The target is a putative lipoprotein from Vulgatibacter.

Target sequence: MRDDDPGGAKRVEEGIRFVDRELGFEIQRPAGSEWSFAHGHEAPGGIQVPVIVSHAATGAQVVVQVAPQVAPAQEFAERLAVGLRTKQGFTTTVPEATANGSNFLFSLGDQIHGRVAVIASDDRLYVLLGTWPASAPSNVARDVDAIMRSLRTAVITEATR

Starting minibinder sequence: MSKKKLDELEEEVDKLIEEEEKKAKKNGHDNEITIMMLRNLRIILMILKAFYDFSDDDDDEDYAEDFYNFMRFLLKKFLKEYKVKFKLN

Backbone model:
């Protein structure tokens, strides 16, 4: 069996930077922290989880999910927020539109806080899920926000010199 | 049919969470990070299911089966990393 291209040119981890050239995005983690990248696996059907950024000490995470754009970002965020609210213990804010997307906050009881950011770019939806324990230090929540805000789409293709 | 399998997978993760919560109560073990990771996975599955539900291809059995297999792959990878026993068969 020959799997001679583990992550190949498609996905590259450069220090605090994770780059996915095929999906056209990059994301960063804080330097010198207990944050780390876990590479995802490609799914058939165009829905992928290319990377998870994890904080081992608390279980906080930022998950990147990417699919073809099936709806405007605001509509997808609104439907997702409605769907979450149907589950016991979930509350959400009203999704707020941004220049290229939408985001909202949520909580699961007093145990978990989170943020969802939906970003539309190049006929794709990038859905970022940030979660952290309610008991986590406030710097962990700020790190989740910083990681999510570090997302860049339309990453420069190829061969910068 | 594949929507039913996705619902069953979500229920299985809910059972794993319940089992870990019982272990914490009974044994006094600090497994809060394991529980947090299972809850993270549960939310990931909800978002992935939303992509599937928005898709107009949800009547394509091959697409639904591939998506189910991907969700099981994510669950297996998580359970291996955190050494949680997996009872799905």
């Amino acid at each position: 069996m020959r799997d001679d291209d583990p992550g190949g040119a498609k996905r590259v981890e450069e220090g605090i930077r994770f780059v996915d050239r095929e999906l056209g995005f990059e994301i960063q983690r804080p330097a010198g922290s207990e944050w780390s990248f876990a590479h995802g696996h490609e799914a058939p059907g165009g829905i992928q989880v290319p990377v998870i950024v994890s904080h081992a000490a608390t279980g906080a995470q930022v998950v990147v999910q990417v699919a073809p754009q099936v709806a405007p970002a605001q509509e997808f965020a609104e439907r997702l927020a409605v769907g979450l609210r149907t589950k016991q213990g979930f509350t959400t804010t009203v999704p707020e539109a941004t220049a290229n997307g939408s985001n909202f906050l949520f909580s699961l009881g007093d145990q978990i806080h989170g943020r969802v950011a939906v970003i539309a770019s190049d006929d794709r939806l990038y859905v970022l899920l940030g979660t952290w324990p309610a008991s986590a230090p406030s710097n962990v929540a700020r790190d989740v926000d910083a990681i999510m805000r570090s997302l860049r789409t339309a990453v420069i293709t190829e061969a910068t010199r | 049919m594949s929507k039913k399998k996705l619902d069953e997978l979500e229920e299985e993760v809910d059972k794993l969470i319940e089992e870990e919560e019982k272990k914490a109560k009974k044994n006094g073990h600090d497994n809060e990070i394991t529980i947090m990771m299972l809850r993270n996975l549960r939310i990931i599955l909800m978002i992935l299911k939303a992509f599937y539900d928005f898709s107009d291809d949800d009547d394509d059995e091959d697409y639904a089966e591939d998506f189910y297999n991907f969700m099981r792959f994510l669950l297996k990878k998580f359970l291996k990393e955190y050494k949680v026993k997996f009872k799905l068969n």

All structures and effects on binding described here are computed predictions, not measurements.

The first design makes the swap Ile47Arg in the binder's second helix, where the isoleucine rests against the target's Gln65, Leu80, Val127 and Leu129. It is predicted to bind far worse than the start, which remains the running best. No reliable bound arrangement emerges, probably because this largely nonpolar site cannot compensate for burying a charge.

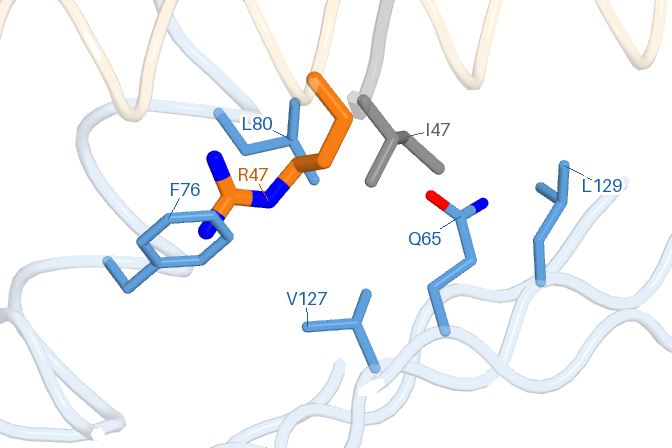
Ile47Arg is overlaid on the earlier pose, with the old side chain gray, the new one orange, and target Gln65, Phe76, Leu80, Val127 and Leu129 blue. These views use one predicted model apiece and draw its polar contacts as dashes; some don't hold up in repeat predictions, and the text doesn't count them.

The next design combines Asn40Thr, Ile43Val, Ala50Glu and Phe51His. Binder Asn40 hydrogen-bonds to target Gly59, Gln61 and Thr131, while binder Ile43 meets target Phe90, Phe106 and Leu129. Binder Ala50 and Phe51 both touch target Phe76, the latter within a wider hydrophobic patch. The set is predicted to be strongly deleterious. The binder cannot be placed with confidence; lost nonpolar packing is a plausible cause, but no single swap can be blamed.

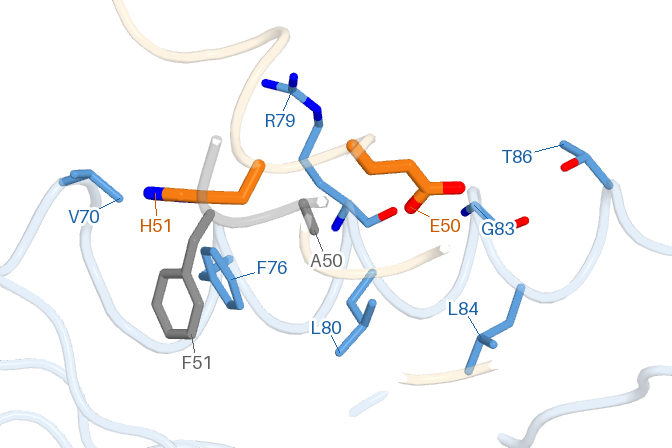
Phe51His and Ala50Glu are overlaid on the earlier pose near target Val70, Phe76, Arg79 and Leu80.

Met36Leu and Arg39Asn come together. The methionine touches target Gly59, Ile112 and Thr131 through Pro133; the arginine lies against target Leu108 and Ile112 and hydrogen-bonds to Gln111. This design is predicted to bind better and becomes the running best. The leucine retains Gly59 and Ile112, and the asparagine retains the arginine's packing partners. Elsewhere, binder Glu10 and Asp14 gain salt bridges to target Lys87, so a small shift of the binder may contribute.

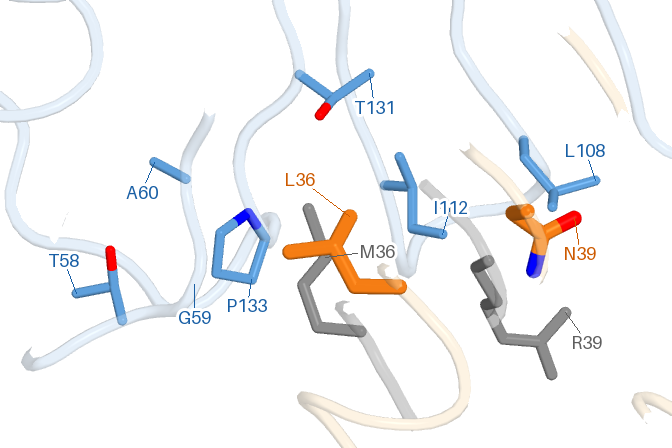
Met36Leu and Arg39Asn appear with target Gly59, Leu108, Ile112, Thr131 and Pro133.

Met37Arg changes a second-helix residue that leans on target Gly59 and Gln61. The swap is predicted to be neutral and is not kept. Arginine only grazes the same residues, suggesting that close packing here matters little.

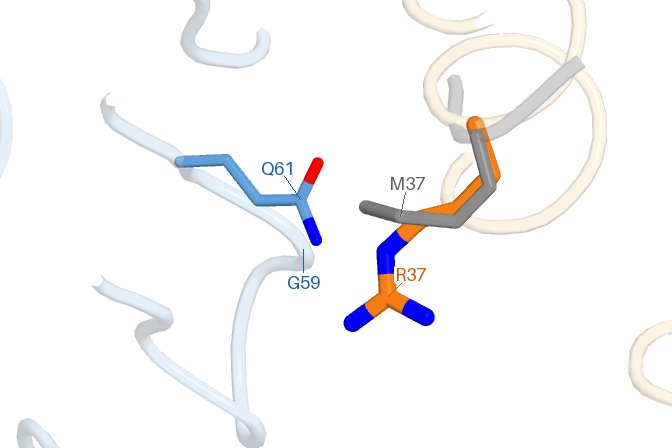
Met37Arg is shown beside target Gly59 and Gln61.

Another design pairs Leu36Phe with Phe51Ile. The leucine contacts target Gly59 and Ile112, and the phenylalanine contacts target Ile47, Ala67, Val70 and Phe76. Predicted binding is worse than for the running best. Binder Phe36 reaches further across the target, including Trp132 and Pro133, but binder Ile51 loses target Val70, and binder Asp14 loses its salt bridge. Added contact at one position evidently need not improve the whole interface.

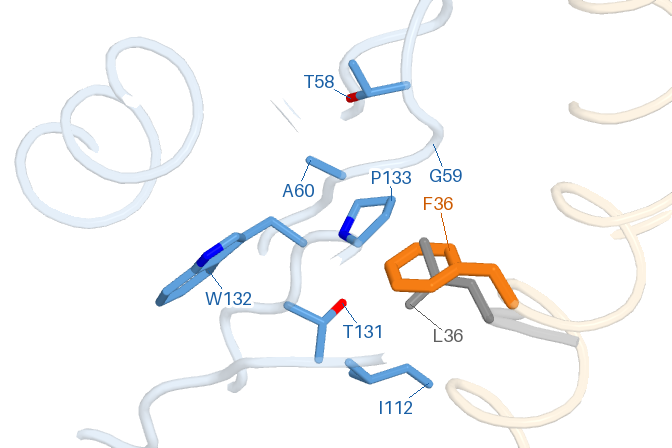
Leu36Phe is shown among target Gly59, Ala60, Ile112, Trp132 and Pro133.

In the first helix, Glu10Asp shortens a side chain that forms a salt bridge with target Lys87. The predicted effect is neutral, so glutamate stays. Aspartate preserves the bridge, which may explain why either length serves.

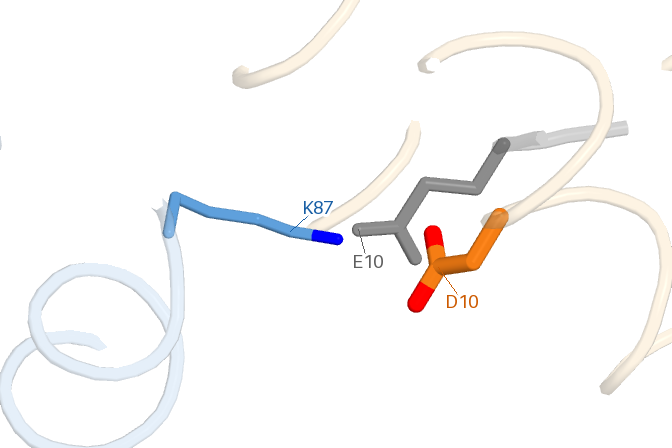
Glu10Asp is drawn with target Lys87.

Glu32Val and Ile43Val alter the second helix. The glutamate hydrogen-bonds to target Ser135, and the isoleucine sits among target Leu84, Phe90, Phe106 and Leu129. The pair is predicted to be deleterious. Binder Val32 loses the hydrogen bond and just brushes target Pro133, while binder Val43 no longer reaches target Phe106. A less completely filled pocket is one possible cause.

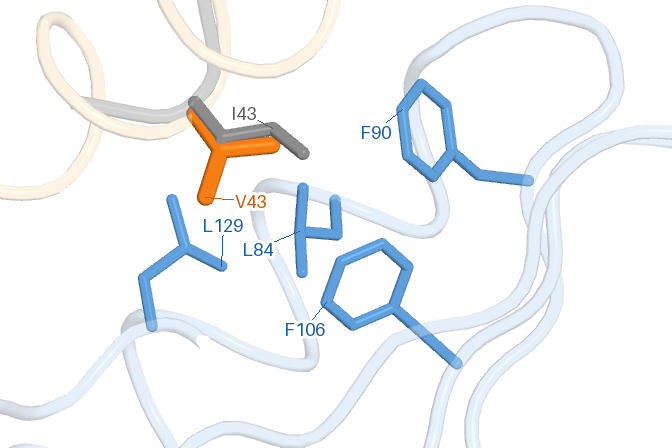
Ile43Val appears with target Leu84, Phe90, Phe106 and Leu129.

Glu32Lys, on its own, reverses the charge of the residue bonded to target Ser135. The design is predicted to bind about as well as the running best, which stands. Lysine finds no lasting partner, so the hydrogen bond seems dispensable. That points indirectly to Ile43Val as the costlier swap in the previous design.

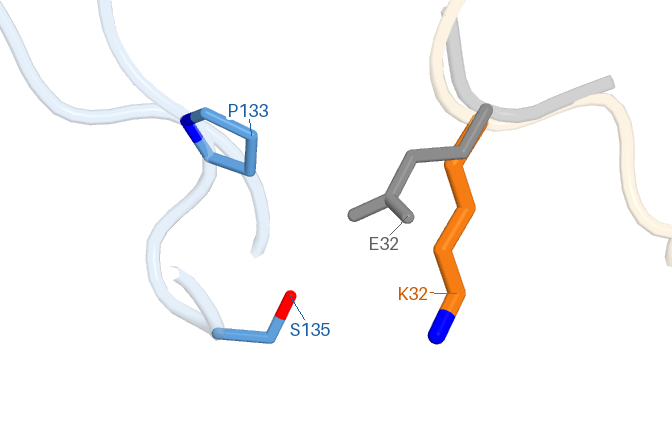
Glu32Lys is shown near target Pro133 and Ser135.

Ile44Ala, Ile47Asn, Ala50Gly and Phe51Asp change one face of the second helix. Together, the original residues cover target Ile47, Val63, Val70, Phe76, Leu80 and Val127, among others. Binding is predicted to be far worse, and no dependable pose is found. Smaller or more polar side chains probably strip away hydrophobic surface, and glycine may also loosen the helix.

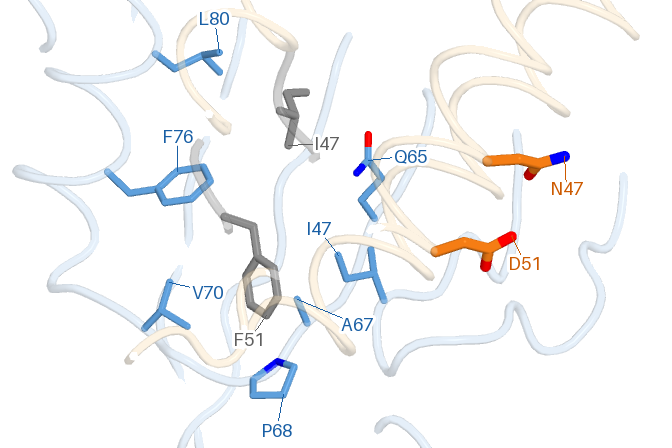
Phe51Asp and Ile47Asn are overlaid on the earlier pose beside target Ile47, Gln65, Val70, Phe76 and Leu80.

Leu48Gly removes a second-helix side chain that rests on target Ile47. The swap is predicted to be beneficial and joins the running best. Glycine makes only glancing contact with target Ile47 and Gln65, but binder Tyr52 now reaches target Ile47, binder Tyr63 meets target Gly46, and binder Arg42 meets target Lys87. Removing bulk may let neighboring residues settle closer.

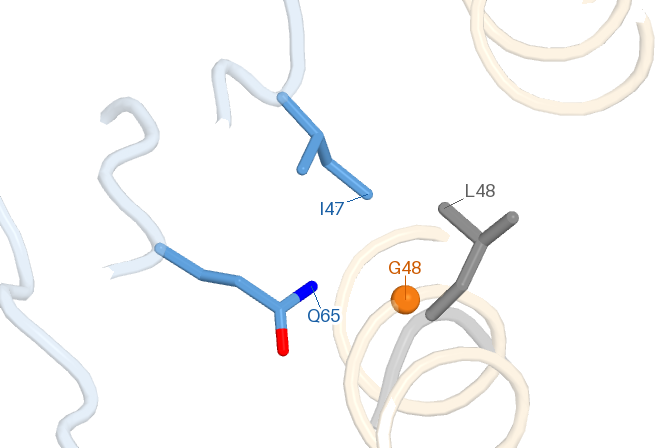
Leu48Gly is drawn with target Ile47 and Gln65.

The next design carries Ile47Trp, Phe51His, Tyr63Phe and Phe67Trp. Binder Ile47 touches target Gln65, Phe76, Leu80 and Val127, and binder Phe51 occupies the patch around target Val70. In the third helix, Tyr63 and Phe67 cover the target's Gly45 through Ile47. The combination is predicted to be deleterious. Binder Trp47 reaches target Val116 and Leu128, and binder His51 hydrogen-bonds to the backbone of target Pro68, but binder positions 47 and 50 lose target Phe76. Both third-helix replacements still touch the loop. Trp47 may be too bulky, though its effect is not isolated.

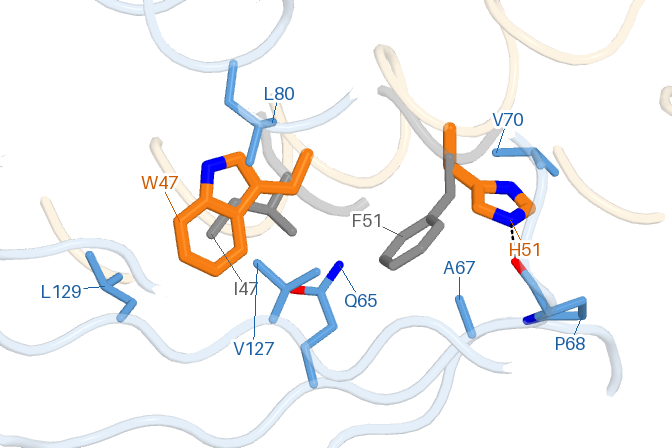
Ile47Trp and Phe51His appear with target Gln65, Pro68, Val70, Leu80, Val127 and Leu129.

Ile33Leu reshapes a second-helix residue lying against target Thr58. It is predicted to be neutral and is left behind. Leucine skims target Thr58 and Gly59 while other contacts hold, as might be expected at a tolerant edge.

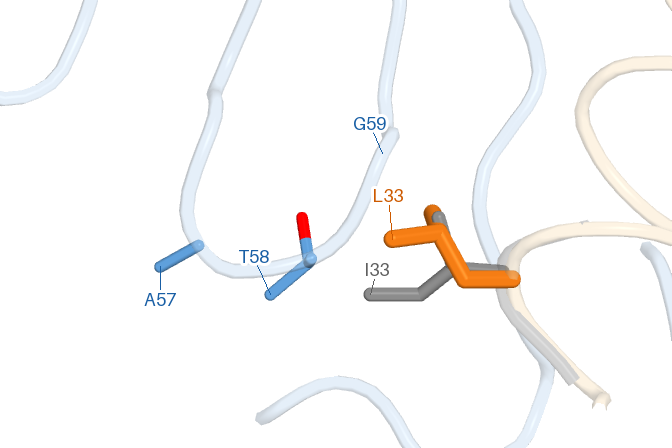
Ile33Leu is shown beside target Ala57, Thr58 and Gly59.

Glu10Gln, Glu32Leu, Phe54Arg and Phe67Tyr are tried together. The glutamates engage target Lys87 and Ser135, respectively; binder Phe54 lies across target Val70, Ala71, Glu75, Phe76 and Arg79; and binder Phe67 touches target Ile47. Predicted binding is about unchanged, and none is kept. Binder Gln10 gives up its salt bridge, while Leu32 meets target Gln111 and Pro133. Binder Arg54 pairs with target Glu75 but sits near the like-charged Arg79, and binder Tyr67 hydrogen-bonds to target Gln65. Gains and losses may cancel.

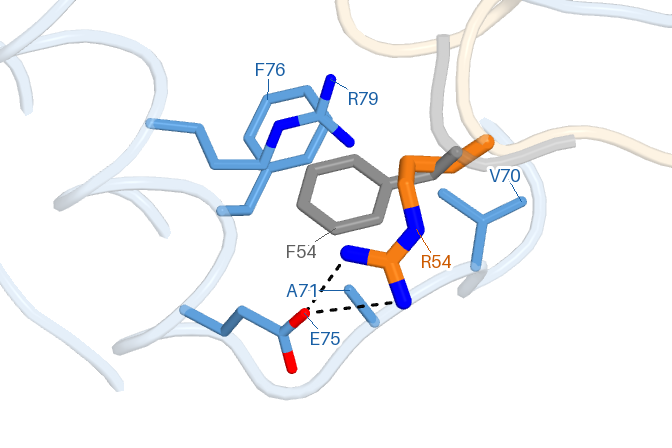
Phe54Arg is shown among target Val70, Ala71, Glu75, Phe76 and Arg79.

Tyr63Phe and Phe67Leu change the third helix, where the tyrosine touches target Gly45 and Gly46 and the phenylalanine touches target Ile47. This design is predicted to bind worse. Binder Phe63 contacts target Gly45 and Ile47, but binder Leu67 has no steady partner, and binder Tyr52 loses target Ile47. Poorer coverage of this loop may be responsible, through either swap.

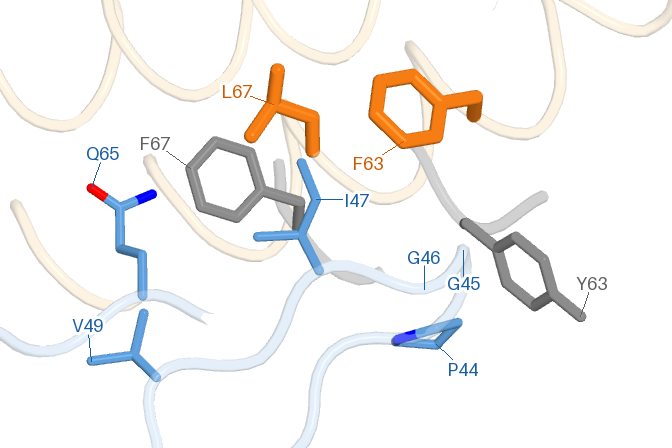
Tyr63Phe and Phe67Leu appear with target Pro44 through Ile47, Val49 and Gln65.

Another design combines Asn40Thr, Ile44Met, Phe51His and Tyr63His. The asparagine hydrogen-bonds to target Gln61 and Thr131, and the isoleucine touches target Val63. The phenylalanine meets target Ile47, Ala67, Val70 and Phe76, and the tyrosine lies on target Gly45 and Gly46. The set is predicted to be beneficial and becomes the running best. Threonine keeps the bond to Thr131, and methionine extends to target Val49 and Gln65. Binder His51 adds target Pro68, and binder His63 hydrogen-bonds to the backbone of target Gly45. Broader packing and the new bond may both help. Asn40Thr and Phe51His also appeared in the second design, so its loss more plausibly reflects Ile43Val, Ala50Glu or the different background.

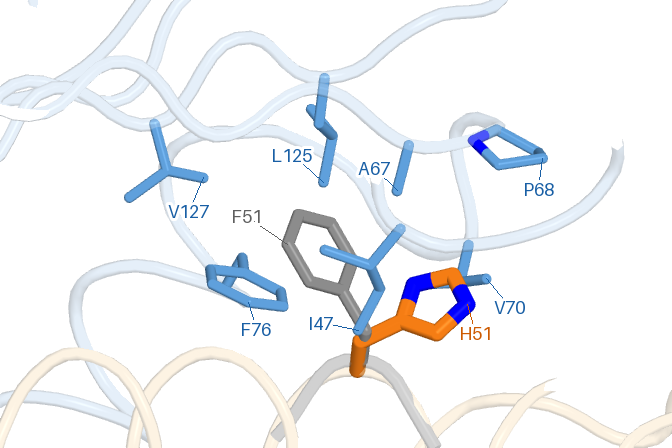
Phe51His is drawn with target Ile47, Ala67, Pro68, Val70 and Phe76.

This design is the overall best and is predicted to bind far better than the start. It carries Met36Leu, Arg39Asn, Asn40Thr, Ile44Met, Leu48Gly, Phe51His and Tyr63His.

Final sequence: MSKKKLDELEEEVDKLIEEEEKKAKKNGHDNEITILMLNTLRIMLMIGKAHYDFSDDDDDEDHAEDFYNFMRFLLKKFLKEYKVKFKLN

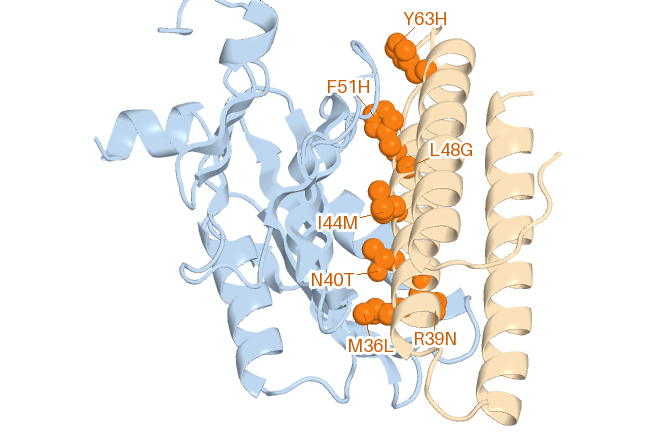
The whole final complex shows the target in pale blue and the binder in pale orange, with side chains that differ from the start as orange spheres.

For this target, the predictions favor a second helix with a well-fitted hydrophobic face. Isoleucines at binder positions 43 and 47 cover the surface formed by target Leu80, Leu84, Phe90, Phe106, Val127 and Leu129. Around them, the best design has leucine at 36, asparagine at 39, a hydrogen-bonding residue at 40, methionine at 44, alanine at 50 and a ring at 51, though these were tested only in combinations. Glycine is favored over leucine at 48 in a direct comparison.

In the third helix, the predictions lean toward a polar ring at 63 and an aromatic residue at 67 against the target's Gly45 to Ile47 loop. Acidic residues at binder positions 10 and 14 pair with target Lys87, although 10, like 32, 33, 37 and 54, tolerates some change. The predictions argue most clearly against arginine at 47 and against making the central face broadly smaller and more polar. More tentatively, they disfavor valine at 43, glutamate at 50, isoleucine at 51, leucine at 67, phenylalanine at 63, and large aromatics at 36 or 47.